Nanobody variants against the sigma factor SigS

The starting design is a 118-residue nanobody that sits on a mostly helical surface of SigS, an RNA polymerase sigma factor from Bacillota, and touches it with all three CDR loops. All structures and binding effects here are computed predictions, and none is a laboratory measurement.

Target sequence: MNDNVAICDEELLKRIKNGDSSAEELLINGYLNTVRVCTRPFFLMGGDNEDLIQEGLLGLLSAIRNYDSSKEVAFYPYAVRCIKNNLISAVKTYSRKKHQPLNDGVSLEYILSEESKPNVQQEARSFRRIPEDLILARESEEEFYSTISRHLSDYENEILVLYLDGFSYASIAETLGKQIKSIDNAVQRIRRKLARQFQP

Starting nanobody: EVQLVESGGGLVQPGGSLTLSCAASGFVFDYYLMAWYRQAPGKKRELVAGIVTMGIPFYMDSVKGRFTISRDNAKNSVYLQMNSLRAEDTAVYYCAAIIRGNTDVSYWGQGTLVTVSS

Predicted structure:
């Protein structure tokens, strides 16, 4: 039963410091699911999935570049912290952007009235709708779960628990005896319910 | 360095109860979903129950209402209380750890045998 352990993160990190770009690719690929899981609370609260993944990947790259084994116990928890901090910063920056381009000047209003397009403004709005307090529930997953689970059906809560813990839609579907489409539909219902409850 | 050590298996009569324990070391326990799998002779290994990092359990239909999974993060331990045991529950039971973000098991225990027989 004792399987050989795969190359550990710390070994890959040593190779990266020595200029081995293939080790960097391996480490990044091994953390893609971790990035995706870290984005899931933000996605449920209304963030755009592609933007969240890109911000999470930037956080992972920061973790790879800045990891110091003399100061950190293990790479995994350090990487998760870096990914989540980058996501939180992106949401804070997005919220402040909503006020900064704002209400200024006749020239800004003039430009927007002729060139405004829903997709440009909608991309900006995705991050603005995420309540900052719930984003920080990263530190207190029980609090995030208990806050949002009150607004969901029993079925949606079964999915939520597995979803937040990183199960794929296929794995959730198999565990609950449902089709993958039903899981996806339920996640979208969760997003809509949370948008109604927590949107301004 | 990583170890998952199961205990508590044994022989029990139908309708009886057992508690399995799994002691974990060598990793940051709180970041892992913990699960119990079982493998009967000639069958593939199957998930029985799991408990997510927040401490919320989930169960396969075959064991719902009869089995209870729990975890104690202070002791790096996971437990499976098995009640109303049936002959079809006879298997080697494996403790498993799954890091958040993955669906594949990161670490397996060596297993503990549960035999339900009169």
């Amino acid at each position: 039963m004792n399987d050989n352990v795969a190359i550990c993160d710390e070994e890959l990190l040593k190779r990266i410091k020595n200029g081995d770009s293939s080790a960097e690719e391996l480490l990044i690929n091994g953390y893609l699911n971790t990035v995706r899981v870290c984005t899931r609370p933000f996605f449920l609260m209304g963030g755009d999935n592609e933007d969240l993944i890109q911000e999470g990947l930037l956080g992972l790259l920061s973790a790879i570049r800045n990891y110091d084994s003399s100061k950190e116990v293990a790479f995994y928890p350090y990487a998760v912290r870096c990914i989540k901090n980058n996501l939180i910063s992106a949401v804070k920056t997005y919220s402040r952007k909503k006020h900064q381009p704002l209400n200024d000047g006749v020239s800004l209003e003039y430009i927007l009235s002729e060139e405004s397009k829903p997709n440009v403004q909608q991309e900006a709005r995705s991050f603005r709708r995420i309540p900052e307090d719930l984003i920080l529930a990263r530190e207190s997953e029980e609090e995030f779960y208990s806050t949002i689970s009150r607004h969901l059906s029993d079925y949606e809560n079964e999915i939520l628990v597995l979803y937040l813990d990183g199960f794929s839609y296929a794995s959730i579907a198999e565990t609950l005896g449902k089709q993958i489409k039903s899981i996806d539909n339920a996640v979208q219902r969760i997003r809509r319910k949370l948008a109604r409850q927590f949107q301004p | 360095e990583v170890q998952l050590v199961e205990s508590g298996g044994g022989l029990v009569q139908p309708g009886g109860s057992l508690t399995l324990s799994c002691a974990a070391s060598g990793f940051v326990f709180d970041y892992y979903l913990m699960a119990w799998y079982r493998q009967a002779p000639g069958k593939k290994r199957e998930l029985v129950a799991g408990i997510v990092t927040m401490g919320i359990p989930f169960y396969m239909d075959s064991v719902k209402g009869r089995f209870t999974i729990s975890r104690d993060n202070a002791k790096n331990s996971v437990y499976l209380q098995m009640n109303s045991l049936r002959a079809e529950d006879t298997a080697v039971y494996y403790c498993a750890a799954i890091i958040r973000g993955n669906t594949d098991v990161s670490y397996w225990g060596q297993g503990t045998l549960v035999t339900v027989s009169s």

Numbering runs sequentially along each chain and follows no antibody scheme. In CDR1, Tyr31 rests on the target's Tyr76 and Pro77, and Leu33 on its Phe167. In CDR2, Val52 lies against target Val161 and Asp165, and Thr53 hydrogen-bonds to that aspartate. Binder Met54 meets target Glu141, Glu142 and Tyr145, while binder Ile56, Phe58 and framework Met60 together cover target Tyr145, Val161, Leu162 and Thr175. From CDR3, Arg100 forms salt bridges to target Glu141 and Asp165, the Gly101 backbone hydrogen-bonds to target Asn33, and Thr103 leans on target Phe167. This design is the initial running best, and each candidate is built on the running best of the moment.

The likely effect of asparagine in place of Arg100 is that binding gets weaker. Besides its salt bridges, the arginine hydrogen-bonds to the backbone of target Leu164. The candidate cannot be placed on the target with confidence, but a short, neutral amide presumably lacks both the reach and the charge for this acidic site. Arg100 stays.

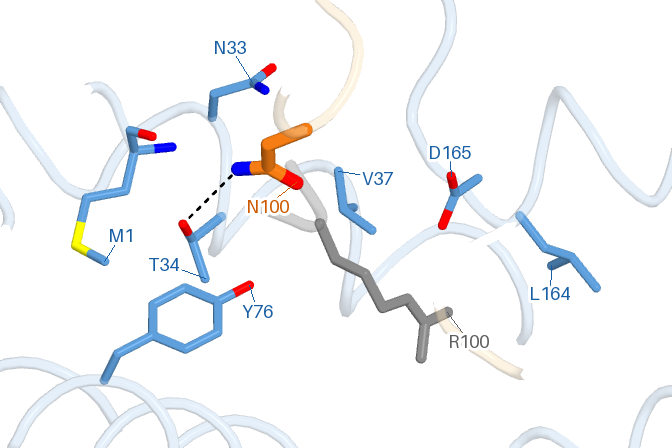
Asparagine (orange, new) in place of Arg100 (gray, old), with target residues in blue, including Val37, Leu164 and Asp165. The close-ups each come from a single predicted structure, whose polar contacts are dashed; some don't hold up in repeat predictions, and the text doesn't count them.

Taken alone, the candidate with serine in place of Asn102 may well bind the target as tightly as the running best. The asparagine only grazes target Asn33, and the serine, in a shifted pose, makes no lasting contact. There seems to be little to lose in this exchange of small polar residues, and it is not carried forward.

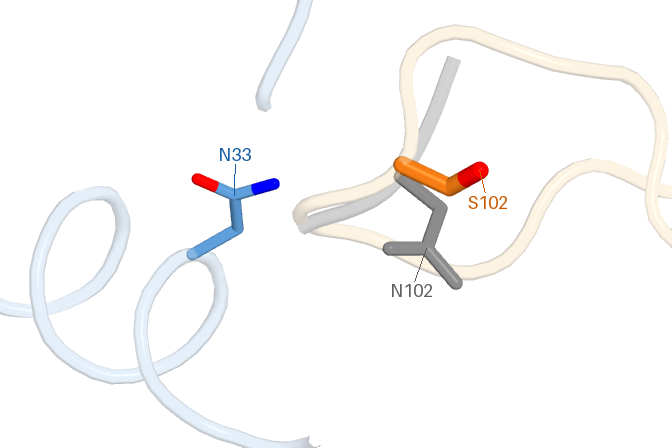
Serine in place of Asn102, with target Asn33.

The candidate with glutamate in place of Arg100 should bind the target far less tightly than the running best. A negative charge replaces the positive one that pairs with target Glu141 and Asp165, and no reliable pose emerges. Repulsion on top of the lost salt bridges would explain a heavier penalty than the neutral asparagine brings. The mutation is dropped.

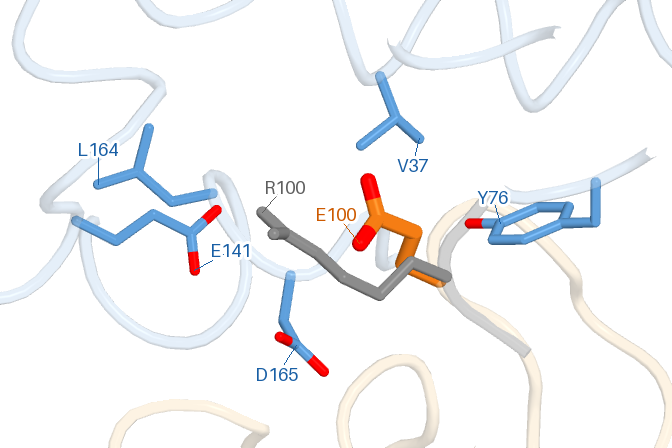
Glutamate in place of Arg100, laid onto the earlier pose, with target Glu141, Leu164 and Asp165.

Here's my read on aspartate in place of Val52: probably a large loss in affinity. Valine fits against target Val161 and Asp165, whereas the candidate's placement is uncertain. A carboxylate here would likely have to shed water beside a hydrophobic side chain while facing another negative charge. Val52 is kept.

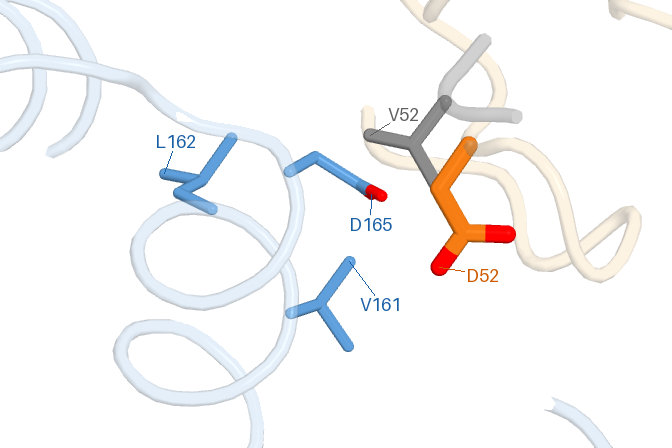
Aspartate in place of Val52, with target Val161, Leu162 and Asp165.

With valine in place of Ile99, binding likely gets neither stronger nor weaker. Neither residue holds a contact with the target, so trimming a carbon appears to go unnoticed, even right beside binder Arg100. The starting design remains the running best.

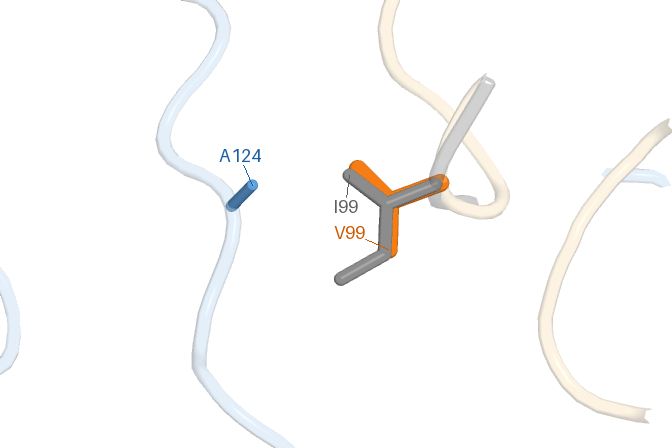
Valine in place of Ile99, with the old binder laid onto the new pose and target Ala124 drawn.

On its own, phenylalanine in place of Met54 may well make the nanobody bind more tightly than the running best. Methionine touches target Glu141, Glu142 and Tyr145. The ring keeps both glutamates and, in this model, trades the tyrosine for target Leu164 and Asp165. Binder Thr53 also settles against that aspartate, and binder Arg100 gains a hydrogen bond to its backbone. A broad, rigid ring plausibly fills the space between the two target helices better than a flexible chain. Phe54 is carried forward.

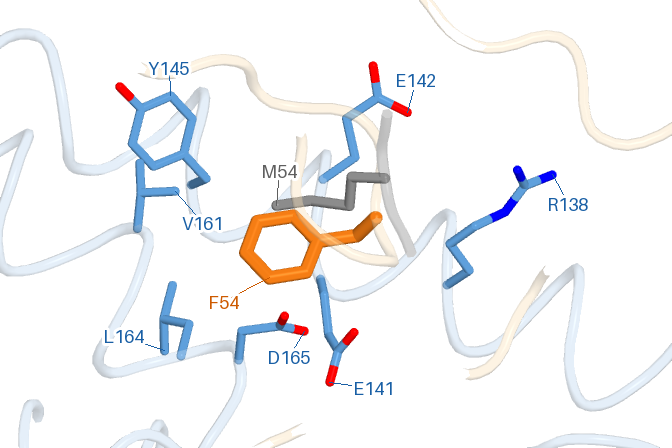
Phenylalanine in place of Met54, with target Glu141, Glu142, Tyr145, Leu164 and Asp165.

The candidate with valine in place of Ile56 should bind the target about as well as the running best. Both side chains lie against target Tyr145 and Val161, so the smaller one seems sufficient for that hydrophobic contact. Binder Thr53 loses its packing against target Asp165 at no evident cost. Ile56 is retained.

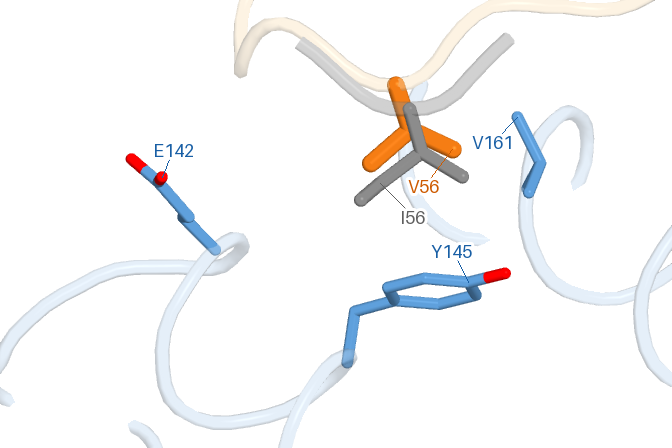
Valine in place of Ile56, with target Glu142, Tyr145 and Val161.

My read on glutamate in place of Arg100, now alongside Phe54, is probably a large loss in affinity. The arginine here bridges to target Glu141 and Asp165 and hydrogen-bonds to the backbone of target Leu164 and Asp165. With glutamate, the model again finds no dependable arrangement. The ring at position 54 apparently cannot offset an acid facing other acids, and Arg100 stays.

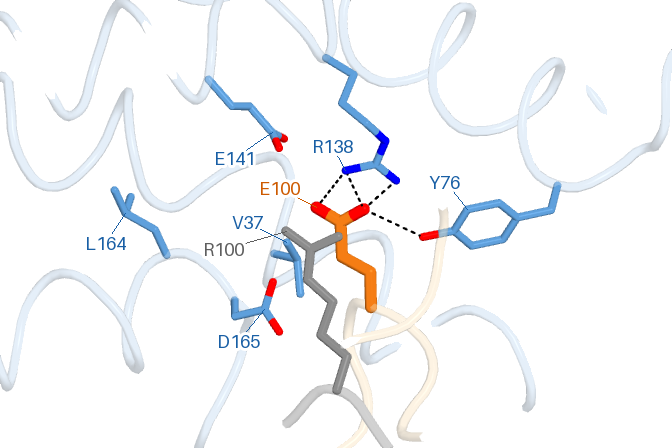
Glutamate in place of Arg100, with target Arg138, Glu141, Leu164 and Asp165.

The predicted effect of leucine in place of Asn102 is that binding gets weaker. In the running best the asparagine brushes target Phe167. Leucine brushes both that ring and target Asn33, while binder Arg100 loses its hydrogen bond to the backbone of target Asp165. Since serine is tolerated here, one reading is that a bulkier, greasy side chain finds nowhere to bury itself and disturbs the loop. The mutation is set aside.

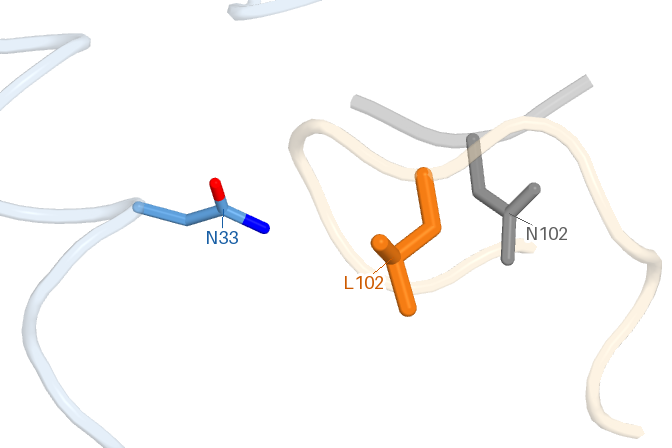
Leucine in place of Asn102, with target Asn33.

Taken alone, the candidate with glutamate in place of Val52 may well bind far less tightly than the running best. Valine's fit against target Val161 and Asp165 gives way to a complex too uncertain to interpret. Glutamate is longer than aspartate but fares similarly, which suggests that extra reach does not rescue an acid in this spot. The running best is unchanged.

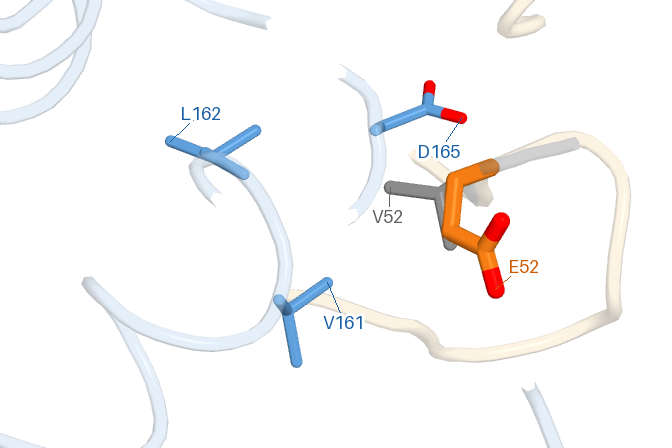
Glutamate in place of Val52, laid onto the earlier pose, with target Val161, Leu162 and Asp165.

The candidate with threonine in place of Val28 and asparagine in place of Thr103 should bind the target more tightly than the running best. Position 28 has no stable contact before or after. Thr103 rests on target Phe167 and Ser171, which the asparagine only skims, and binder Arg100 loses its hydrogen bond to the backbone of target Asp165. These contacts do not explain the gain, and neither mutation can be credited separately. Both are carried forward.

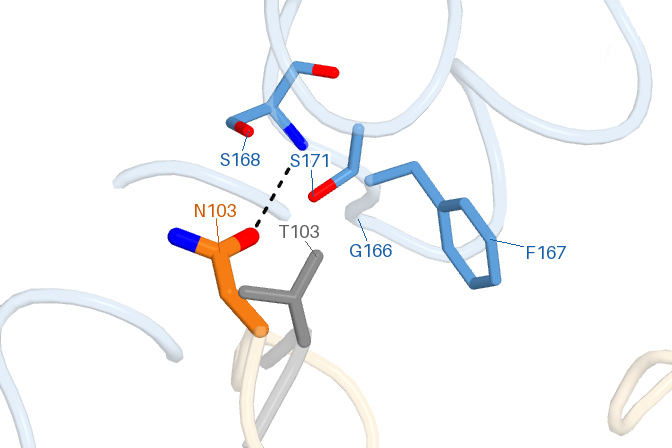
Asparagine in place of Thr103, with the old binder laid onto the new pose and target Phe167, Ser168 and Ser171 drawn.

Here's my read on histidine in place of Val52: probably a steep drop in affinity. The valine's contacts with target Val161 and Asp165 have no trustworthy counterpart, because the candidate's pose is unresolved. Histidine carries no negative charge, so repulsion cannot be the whole story at this position. A tight site that prefers a small, nonpolar residue would account for histidine and both acids. Val52 stays.

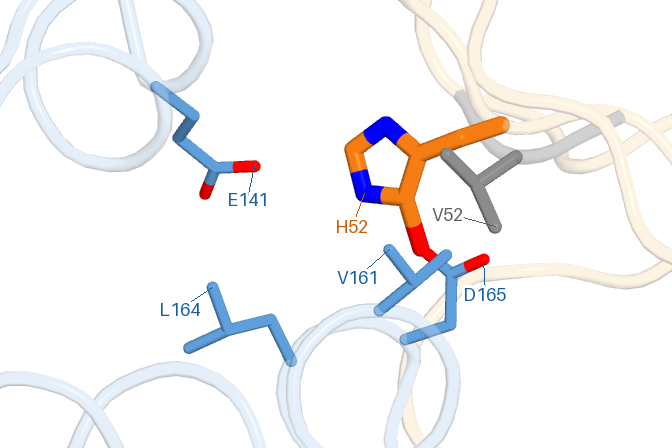
Histidine in place of Val52, with target Glu141, Val161, Leu164 and Asp165.

Leucine in place of Phe54 is likely to weaken binding. In the running best the ring spans target Glu141, Glu142, Tyr145, Leu164 and Asp165. Leucine keeps only Glu141, and the nanobody shifts. Hydrophobic character alone therefore seems insufficient without the breadth of the ring, and Phe54 is kept.

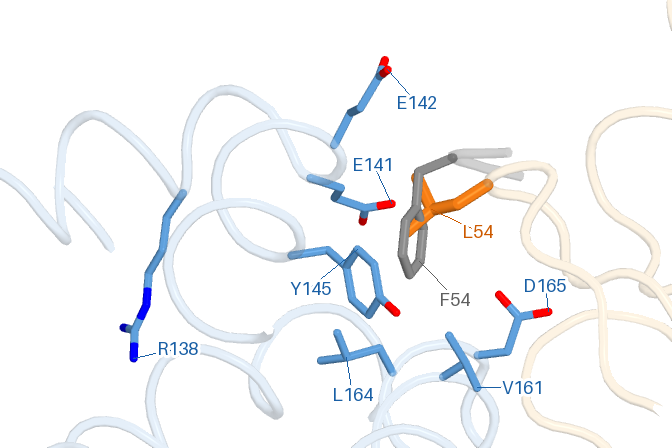
Leucine in place of Phe54, with target Glu141, Glu142, Tyr145, Leu164 and Asp165.

By itself, alanine in place of Leu33 is predicted to make the nanobody bind more tightly than the running best. Leucine presses on target Phe167, whereas alanine makes only glancing contact with target Asp165 and Phe167. The pose moves, and binder Asn103 comes to rest on target Ser168. Removing bulk may let the nanobody seat itself better against this target loop, even though position 33 gives up a firm contact. Ala33 joins the running best.

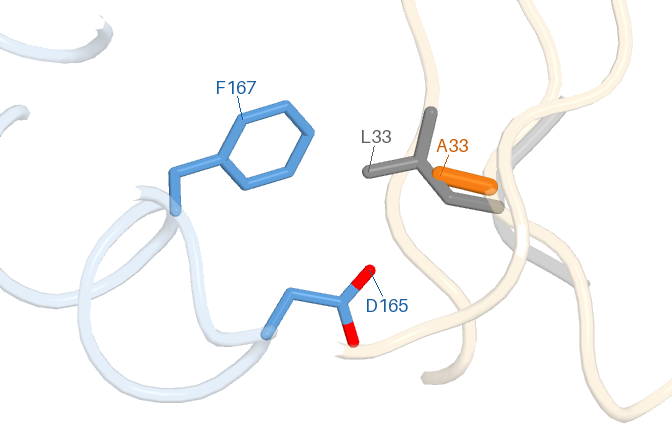
Alanine in place of Leu33, with target Asp165 and Phe167.

The candidate with leucine in place of Tyr31 should bind about as well as the running best. Tyrosine covers target Tyr76 and Pro77, and leucine reaches only the former, while binder Ile98 gains packing against target Phe167. The changes may balance, or the proline contact may be worth little. Tyr31 remains.

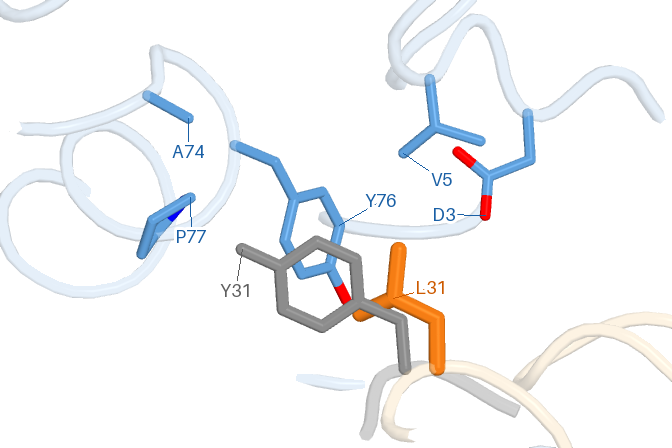
Leucine in place of Tyr31, with target Tyr76 and Pro77.

I read arginine in place of Ile56 as a probable gain in affinity. Arginine preserves the isoleucine's contacts with target Tyr145 and Val161 and adds a salt bridge to target Glu142. Its hydrocarbon stem appears to do the work of isoleucine or valine, while its charged tip pairs with an acid that neither can use. Arg56 is carried forward.

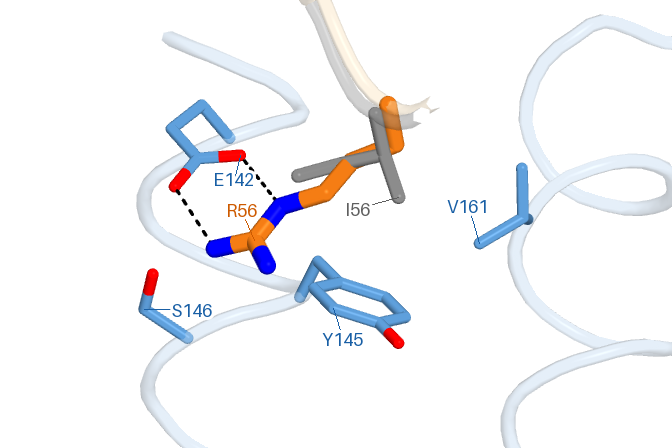
Arginine in place of Ile56, with target Glu142, Tyr145 and Val161.

The likely effect of alanine in place of Ile98 is that binding gets much weaker. Isoleucine touches target Phe167 only lightly, and alanine has no persistent contact, a difference too small to explain the result. The isoleucine may support the shape of CDR3 from its base, though that is conjecture. Ile98 stays.

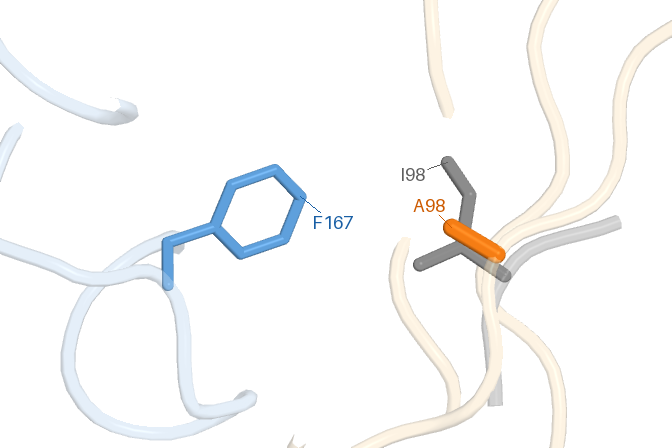
Alanine in place of Ile98, with target Phe167.

Taken together, isoleucine in place of Val52 and serine in place of Phe54 may well leave the nanobody binding far less tightly than the running best. The valine and phenylalanine both touch target Val161 and Asp165, and the ring also reaches target Glu141, Glu142, Tyr145 and Leu164. The candidate yields no convincing pose. Losing the ring, crowding position 52, or both could be responsible, and neither mutation is kept.

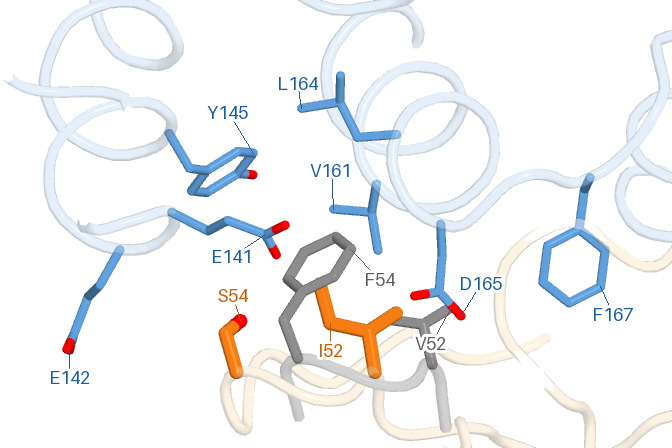
Isoleucine in place of Val52 and serine in place of Phe54, with target Glu141, Tyr145, Val161 and Asp165.

The best design overall carries Thr28, Ala33, Phe54, Arg56 and Asn103. It is predicted to bind far more tightly than the starting design, and its interface is modelled with confidence.

Final nanobody: EVQLVESGGGLVQPGGSLTLSCAASGFTFDYYAMAWYRQAPGKKRELVAGIVTFGRPFYMDSVKGRFTISRDNAKNSVYLQMNSLRAEDTAVYYCAAIIRGNNDVSYWGQGTLVTVSS

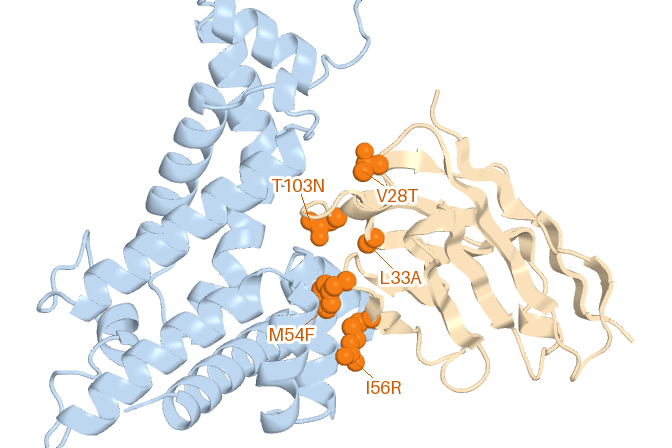
The whole final complex, with the target in pale blue, the binder in pale orange and the side chains that differ from the start as orange spheres.

The predictions favor a binder that brings positive charge to the target's Glu141, Glu142 and Asp165 and fits closely against the nonpolar surface beside them. On the binder, that means arginine at 100 for salt bridges and a backbone hydrogen bond, despite the nearby like charge of target Lys84, and arginine at 56 to combine packing with charge pairing. It also means a compact valine at 52 and a broad aromatic ring at 54. In the final model, binder Thr53 hydrogen-bonds to target Asp165, binder Phe58 and Met60 rest on target Thr175, and framework Lys64 pairs with target Glu158, although no candidate tests those positions.

Around the target loop that holds Phe167, the predictions favor a small side chain at binder position 33 and keeping isoleucine at 98. Polar residues appear to suit binder positions 102 and 103. In the final model the first hydrogen-bonds to target Asn33 and the second to target Ser168 and Ser171, though the benefit of Asn103 is seen only together with Thr28. Binder positions 31 and 99 tolerate the smaller hydrophobic residues tried. The changes the predictions argue against are an acid or a short neutral residue at 100, an acid or histidine at 52, giving up the ring at 54, leucine at 102, and cutting Ile98 back to alanine, however little of the target it seems to touch.